The target was a DUF47 domain-containing protein.

Target sequence: MKEVEHKCDFLTHEIIQRLNRTFVTPLDREDIHALARSLDDVMDAIDASATLVRLYRLESVRFGARELARIITACTDQVRLALGGIEQRKGVATHAIEINRLENEADRTHQQAVSRLFDDERDPSVVMKWKEALDFLEDATDRCEDVANVLEGVMVKHG

Starting nanobody binder, numbered sequentially along the chain: QVQLVESGGGLVQPGGRLRLSCAASGFTSKYVLLQWYRQSPGTERELVAAIILGATVGDYGDSVKGRFTISRDNAKTTVYLEMNSLKPEDTATYYCSARRRPPQYWGRGTQVTVSS

Predicted complex (target, then binder):
């Protein structure tokens, strides 16, 4: 719980910091807006996940939540590396492929975590709260995939 | 432009019920935390209920748990607070609040008075 929230808060600050430092690029206006919106969605999803865990007072780390947090961290690292590659037109496709792999890993981890939750937990209200928390955590990786899709579109457009 | 407009307050007898509404507009993300707070004169604002737009389960302050229910409409543009078994101590100005990340946005409030 607390560790997941802490990691989400850290990732949010890192992404904002990277955007503020590094976004001087010859992208056109539409590309800049699309990228900003997709990055904002990643930050929103991470913050919402941390907020939901706190709001629901989910105090124990449940199977899968820590792994999803690890996958989110790996995804945001790949987003950072892909953004670094825009200027050099280098490695963006490789990082986008890794983001897609991580998103697929998150889907599988989420399915396993939900299955275990229904098997292990007897309190319906706890099941509902954890199910939604796990859904939000997995959704954060989808937002990272959205960034990868925008970046790939930019690289095709600019060559 | 984020806008929050509350309605549904009024005078009600103890044991009665009310439904507050908050029309929320101007958000571009489904990851918005929506909250109901209340405040009596001379006191600090008290969190009453909360829900994230993308979620289906809300959470509640201890003093209202089991009596109040937070919910949303199908279009996810209006948030409701169903208040049942109202008590005189529920008398307060009720505020709708929204947060995506800072800043936090507030409505102007709606008065609920529970009195014989």
């Amino acid at each position: 719980m607390k560790e997941v929230e802490h990691k989400c808060d850290f990732l949010t600050h890192e992404i904002i910091q990277r955007l503020n430092r590094t976004f001087v690029t010859p992208l056109d206006r539409e590309d800049i807006h699309a990228l900003a919106r997709s990055l904002d969605d990643v930050m929103d999803a991470i913050d919402a996940s941390a907020t939901l865990v706190r709001l629901y007072r989910l105090e124990s780390v449940r199977f899968g939540a820590r792994e999803l947090a690890r996958i989110i961290t790996a995804c945001t690292d790949q987003v950072r590396l892909a953004l670094g590659g825009i200027e050099q037109r280098k490695g963006v496709a490789t990082h986008a492929i890794e983001i897609n792999r991580l998103e697929n890993e998150a889907d599988r981890t989420h399915q396993q975590a939900v299955s275990r939750l229904f098997d292990d937990e007897r309190d319906p209200s706890v099941v509902m709260k954890w199910k939604e928390a796990l859904d939000f955590l997995e959704d954060a990786t989808d937002r990272c995939e959205d960034v990868a899709n925008v970046l790939e579109g930019v690289m095709v457009k600019h060559g | 432009q984020v806008q929050l407009v509350e309605s549904g307050g009024g005078l009600v007898q103890p044991g009665g019920r009310l439904r507050l509404s908050c029309a929320a507009s101007g958000f571009t993300s489904k990851y918005v935390l929506l909250q109901w707070y209340r405040q009596s004169p001379g006191t600090e604002r008290e969190l009453v209920a909360a829900i994230i737009l993308g979620a289906t389960v809300g959470d509640y302050g201890d003093s209202v748990k089991g009596r109040f229910t937070i919910s949303r409409d199908n279009a996810k543009t209006t948030v409701y607070l169903e208040m049942n078994s109202l008590k005189p101590e529920d008398t307060a100005t009720y505020y709708c609040s929204a947060r995506r990340r800072p800043p936090q946005y507030w409505g102007r409030g709606t008065q609920v008075t529970v009195s014989s």

Every structure and effect reported here was computed by a predictive model rather than measured.

In the first trial, mutation of Leu33 to Pro in the binder's CDR1 was predicted to be damaging. Leu33 had rested against target Thr51, whereas the proline variant could not be placed on the target with confidence. Proline has a shorter reach and no backbone NH, so it may have both removed this contact and disturbed the local fold. The starting sequence remained the working design.

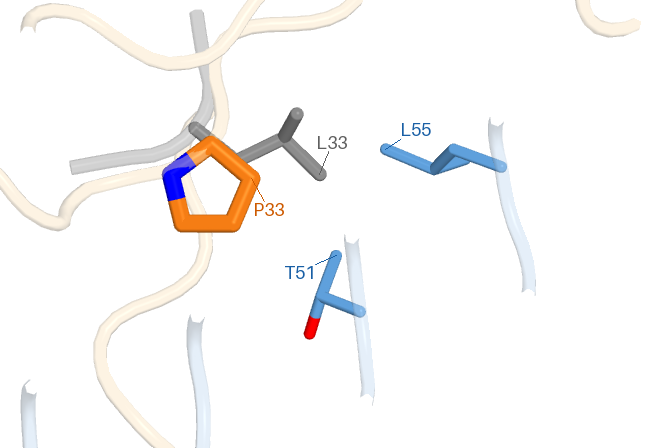
Leu33 to Pro beside target Thr51 and Leu55, with the old side chain in gray, the new one in orange and target residues in blue. Each close-up shows one of several predicted models, with close polar atoms joined by dashes; the discussion ignores those that don't recur across predictions.

Changing Tyr31 to Thr, also in CDR1, was strongly disfavored by the calculation. The tyrosine had lain against Asp44, Ala45, Ala48 and Arg143 on the target's helices and formed a hydrogen bond to target Asp139. No reliable binding arrangement emerged with threonine, which was probably too small to span that surface.

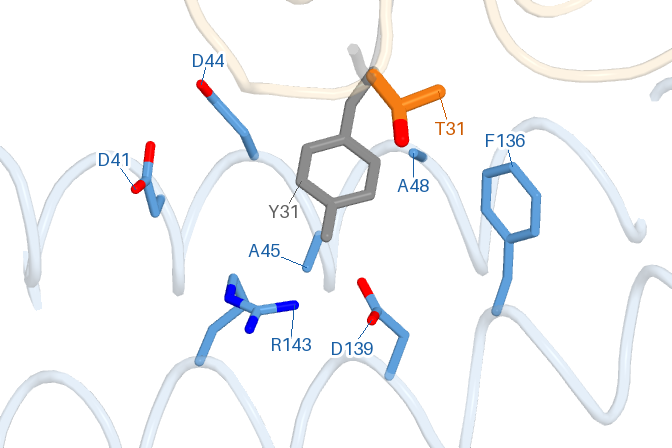
Tyr31 to Thr, overlaid on the earlier design's pose, with target residues including Asp44, Ala48, Asp139 and Arg143.

The neighboring binder mutation, Val32 to Ile, was predicted to be tolerated. Neither side chain made a persistent contact with the target, consistent with the lack of effect from an added methylene group. Valine was retained.

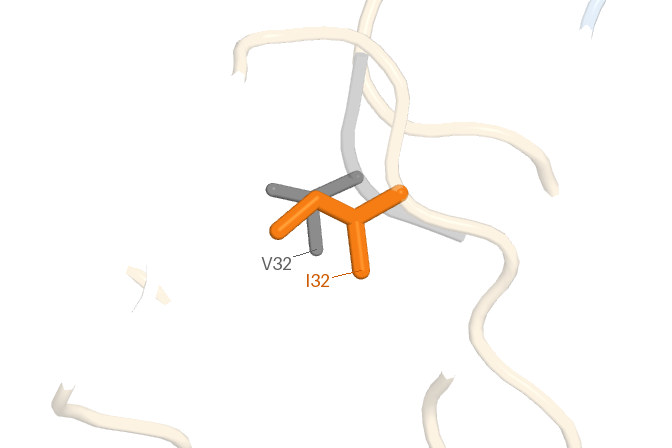
Val32 to Ile, with no target residue close enough to be drawn.

In CDR2, Val57 to Thr left the nanobody about as likely to bind, by the model. Valine had contacted target Tyr56, Met128, Lys129 and Glu132, with backbone hydrogen bonds to Tyr56 and Glu132. The similarly sized but more polar threonine kept only the interactions with Tyr56 and Lys129, suggesting that the others were dispensable at this position. The mutation was not adopted.

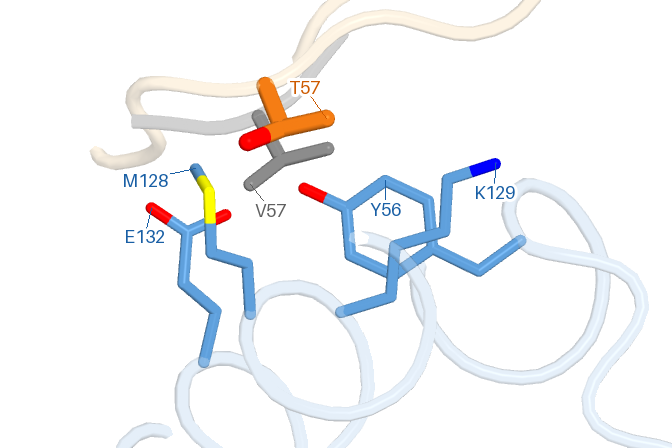
Val57 to Thr among target Tyr56, Met128, Lys129 and Glu132.

The calculation disfavored the next trial, binder Tyr31 to Asn. The model gave no dependable complex, so the new contacts could not be assigned. Asparagine can form hydrogen bonds, but it presumably could not cover target Ala45 and Ala48 while reaching Asp139, as tyrosine had done.

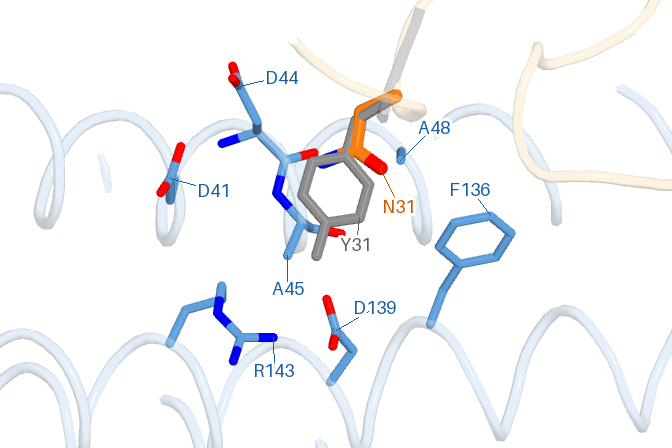
Tyr31 to Asn, shown with target residues including Ala45, Ala48 and Asp139.

Mutation of binder Tyr31 to Lys was also predicted to be damaging. A positive charge might in principle have suited target Asp44 and Asp139, both contacted by the tyrosine, but the variant's position on the target was uncertain. A flexible, charged chain appeared to be a poor substitute for the flat ring.

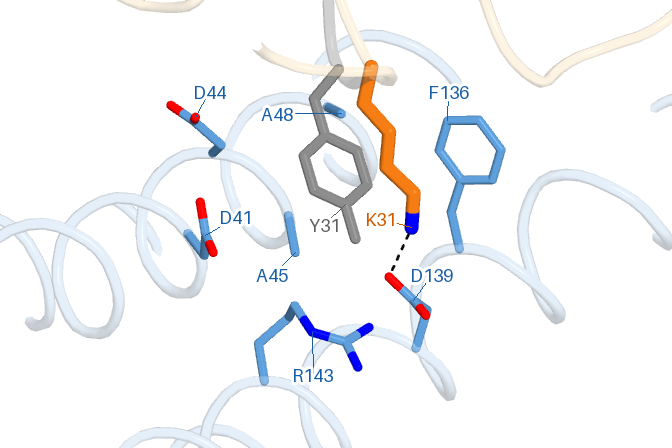
Tyr31 to Lys, with nearby target residues including Asp41, Asp44, Asp139 and Arg143.

Gly54 to Asn, in the binder's CDR2, was neither favored nor disfavored by the calculation. Both residues only grazed target Phe136. There seemed to be room for a small neutral side chain but nothing to gain from it, and glycine was kept.

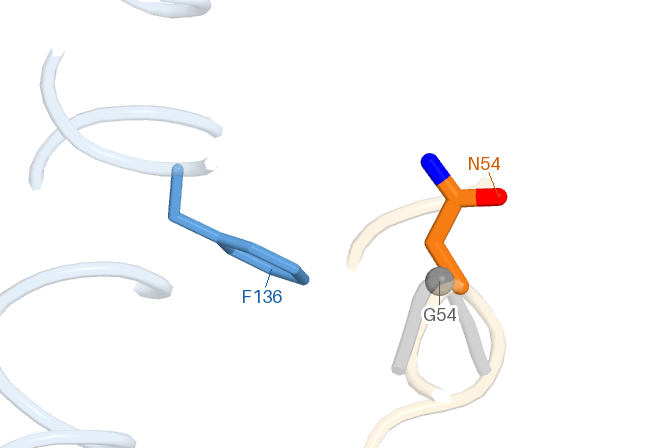
Gly54 to Asn next to target Phe136.

In CDR3, Pro103 to Thr was predicted to be highly advantageous. Neither residue had a lasting contact with the target. Elsewhere, the hydrogen bond from binder Ser29 to target Asp44 and the salt bridge from binder Arg100 to target Asp40 disappeared, so these contact changes did not explain the gain. One possibility was that removing proline's backbone constraint let CDR3 settle more favorably. The Thr103 variant became the working design.

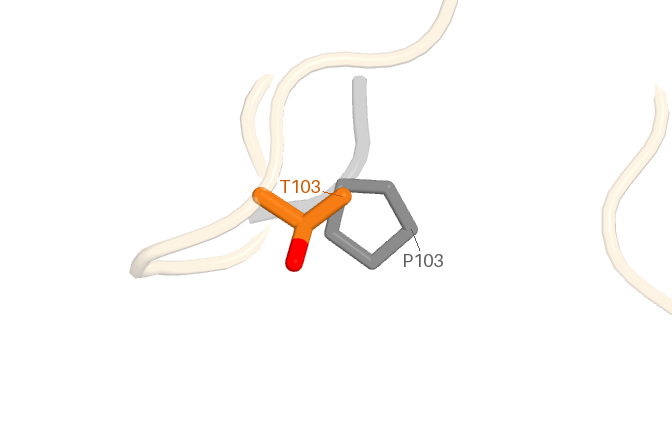
Pro103 to Thr, with no target residue near enough to appear.

Binder Tyr31 to Lys was then tried in this new background, where it made binding less likely, by the model. Here the tyrosine had touched target Phe136 in addition to its earlier partners. Lysine stayed against target Ala48 and Phe136 and formed a salt bridge to Asp139, but gave up Asp44, Ala45 and Arg143. Binder Lys30 lost its own salt bridge to target Asp139, although it also escaped the like charge of Arg143. New packing of binder Ile52 on target Leu55, and of binder Thr56 on target Glu132, did not compensate. Lys31 appeared to cover less surface while merely taking over its neighbor's acidic partner.

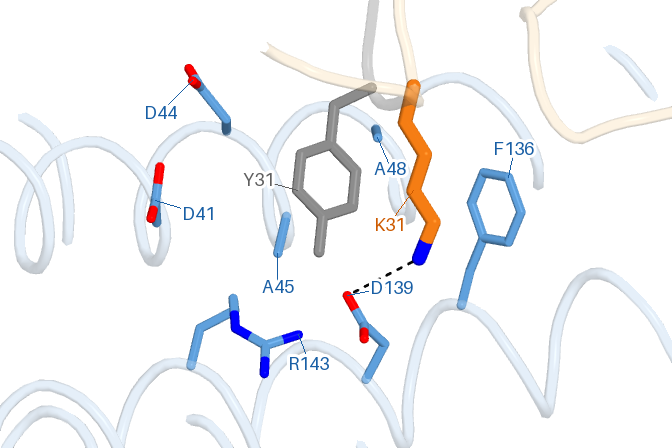
Tyr31 to Lys, with target residues including Ala48, Phe136 and Asp139.

A further mutation at this site, Tyr31 to Gln, was predicted to be severely damaging. The model did not settle on a trustworthy placement of the variant. Glutamine is longer than asparagine, so the result suggested that added reach and a polar tip could not replace the ring's broad contact with the target's helices.

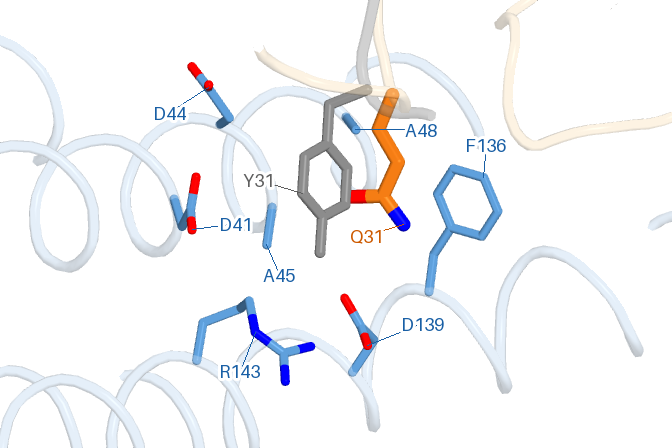
Tyr31 to Gln, shown with target residues including Asp44, Ala48, Phe136 and Asp139.

Binder Val57 to Tyr was favored by the calculation. Like valine in the working design, tyrosine lay against target Tyr56, Met128 and Lys129. Backbone hydrogen bonds to target Tyr56 were gained at both binder positions 56 and 57. Farther away, binder Lys30 was no longer close to target Arg143, and binder Arg101 lost a salt bridge to target Asp40. The larger ring may have fitted more fully against the target's aromatic and aliphatic side chains, steadying the CDR2 backbone. Tyr57 joined Thr103 in the working design.

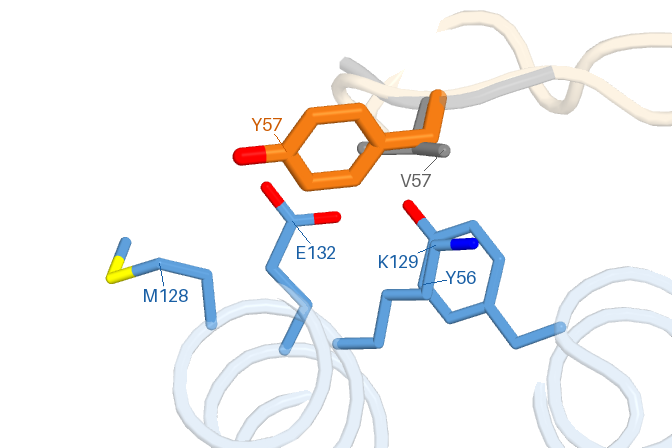
Val57 to Tyr beside target Tyr56, Met128, Lys129 and Glu132.

With Tyr57 to Lys, the nanobody was less likely to bind, according to the model. Lysine preserved the interactions with target Tyr56 and Met128 but no longer touched Lys129, possibly because the positive charges repelled. Binder Thr56 also lost its backbone hydrogen bond to target Tyr56, while gaining packing against Glu132. Tyrosine was retained.

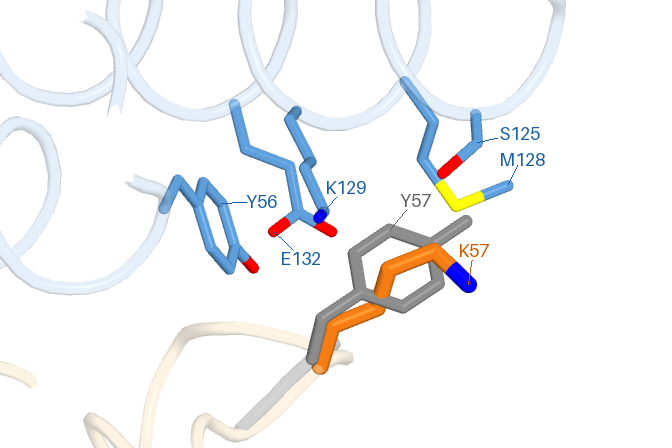
Tyr57 to Lys among target Tyr56, Ser125, Met128, Lys129 and Glu132.

At the adjacent CDR2 position, Thr56 to Val was predicted to be damaging. Threonine had made backbone hydrogen bonds to target Tyr56 and Glu132, along with a side-chain hydrogen bond to Glu132. Valine leaned against Glu132 and kept the backbone bond to it, but lost the other bonds. Because valine has a methyl group in place of threonine's hydroxyl, the missing donor for the carboxylate was a likely cause.

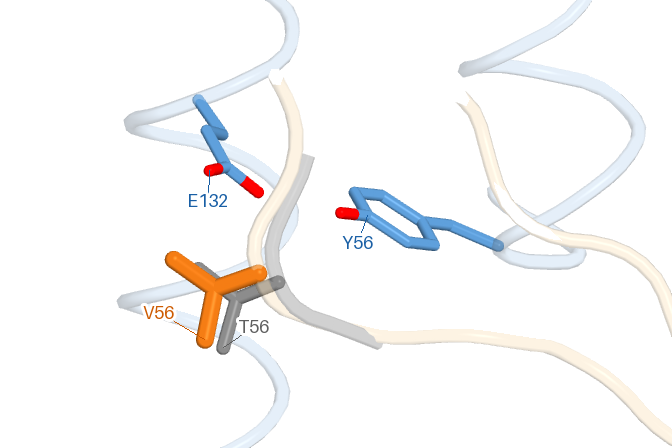
Binder Thr56 to Val near target Tyr56 and Glu132.

Mutation of binder Gly54 to Arg was disfavored in the calculation. Where glycine had only brushed target Phe136, arginine lay against it and formed a salt bridge to Asp139. Binder Arg101 also regained its pairing with target Asp40. However, binder Lys30 lost its bridge to Asp139 and came near the positive target Arg143, with which binder Tyr31 lost contact. As with Lys31, an added cation seemed to compete for Asp139 at the expense of existing CDR1 interactions.

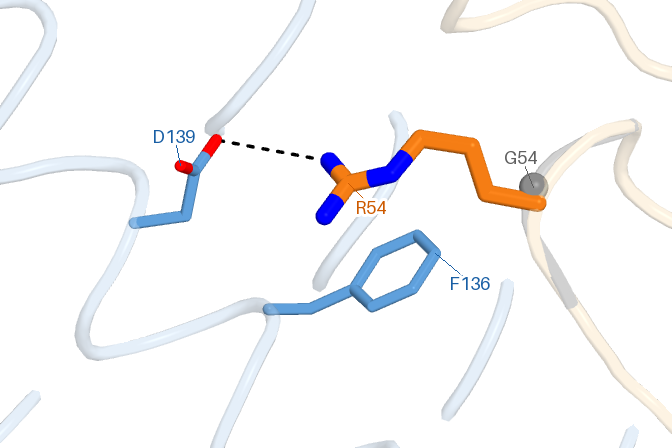
Gly54 to Arg alongside target Phe136 and Asp139.

Arg101 to Met, in CDR3, lowered the modelled likelihood of binding. In the working design, this arginine had formed salt bridges to target Glu5 and Asp9 while resting on Met43 and Asp47. The uncharged methionine kept only the Asp47 contact. Binder Tyr31 also lost its packing against target Asp44 and Arg143, as did binder Ile52 against target Ala48. Binder Ser29 regained its hydrogen bond to Asp44, and binder Lys30 approached Arg143. Anchoring CDR3 to this acidic patch may therefore have helped to seat the other loops.

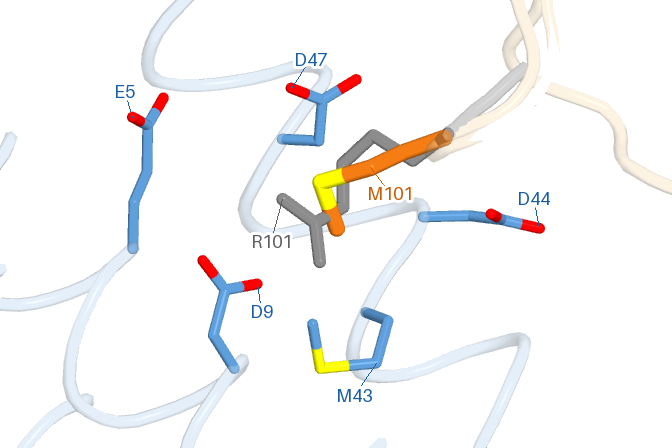
Arg101 to Met with target Glu5, Asp9, Met43, Asp44 and Asp47.

Binder Thr56 to His was predicted to be tolerated. Histidine maintained the backbone and side-chain hydrogen bonds to target Glu132 and added packing against it. Like valine, it lacked the backbone bond to target Tyr56, which pointed to the side-chain bond to Glu132 as the more important feature. With no clear gain, the mutation was not carried forward.

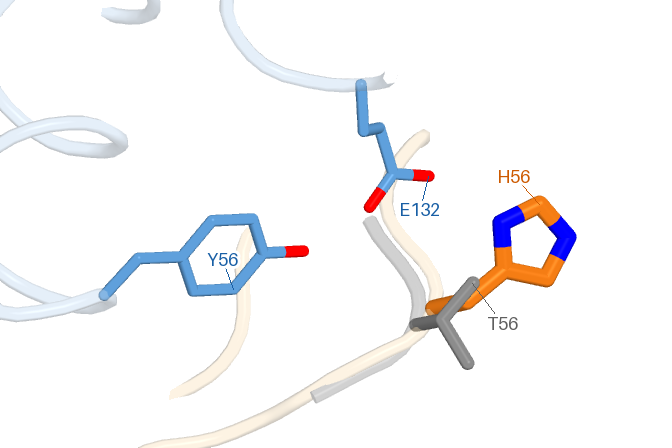
Binder Thr56 to His beside target Tyr56 and Glu132.

The best design overall carried Pro103 to Thr and Val57 to Tyr. By the model, it was far more likely to bind than the starting nanobody, and its interface was predicted with confidence.

Final sequence: QVQLVESGGGLVQPGGRLRLSCAASGFTSKYVLLQWYRQSPGTERELVAAIILGATYGDYGDSVKGRFTISRDNAKTTVYLEMNSLKPEDTATYYCSARRRPTQYWGRGTQVTVSS

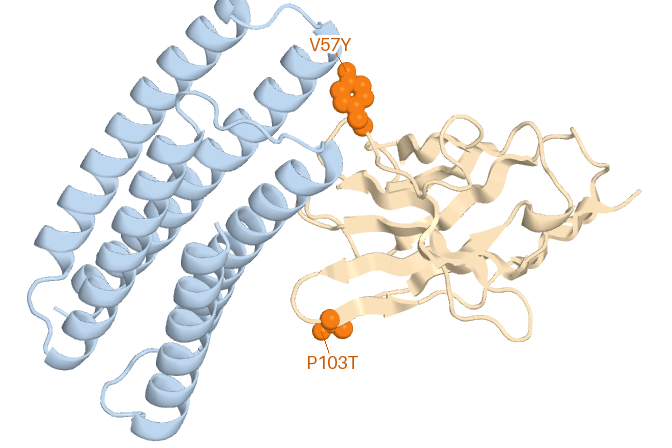
The whole final complex, with the target in pale blue, the binder in pale orange and the side chains that differ from the start as orange spheres.

Taken together, the predictions favored a binder that combined aromatic packing with well-placed polar partners for the target's acidic residues. Binder position 31 called for tyrosine, covering the surface around target Ala45, Ala48 and Phe136 and bonding to Asp139. Tyrosine was also preferred at position 57, against target Tyr56, Met128 and Lys129. Position 56 suited a hydrogen-bond donor to target Glu132, either threonine or histidine, and position 101 suited arginine facing target Glu5 and Asp9. Threonine was strongly preferred to proline at position 103 despite making no steady contact. Binder Leu33, Ala50 and Ile52 supplied further packing around target Thr51, Leu52 and Leu55, while binder Lys30, Asp59 and Arg100 paired with target Asp139, Arg57 and Asp44, respectively, although of these only Leu33 was varied. The calculation disfavored nonaromatic polar or charged residues at binder position 31, proline at 33, loss of the donor at 56 or the charge at 101, and new positive charges that competed for target Asp139 or sat beside target Lys129.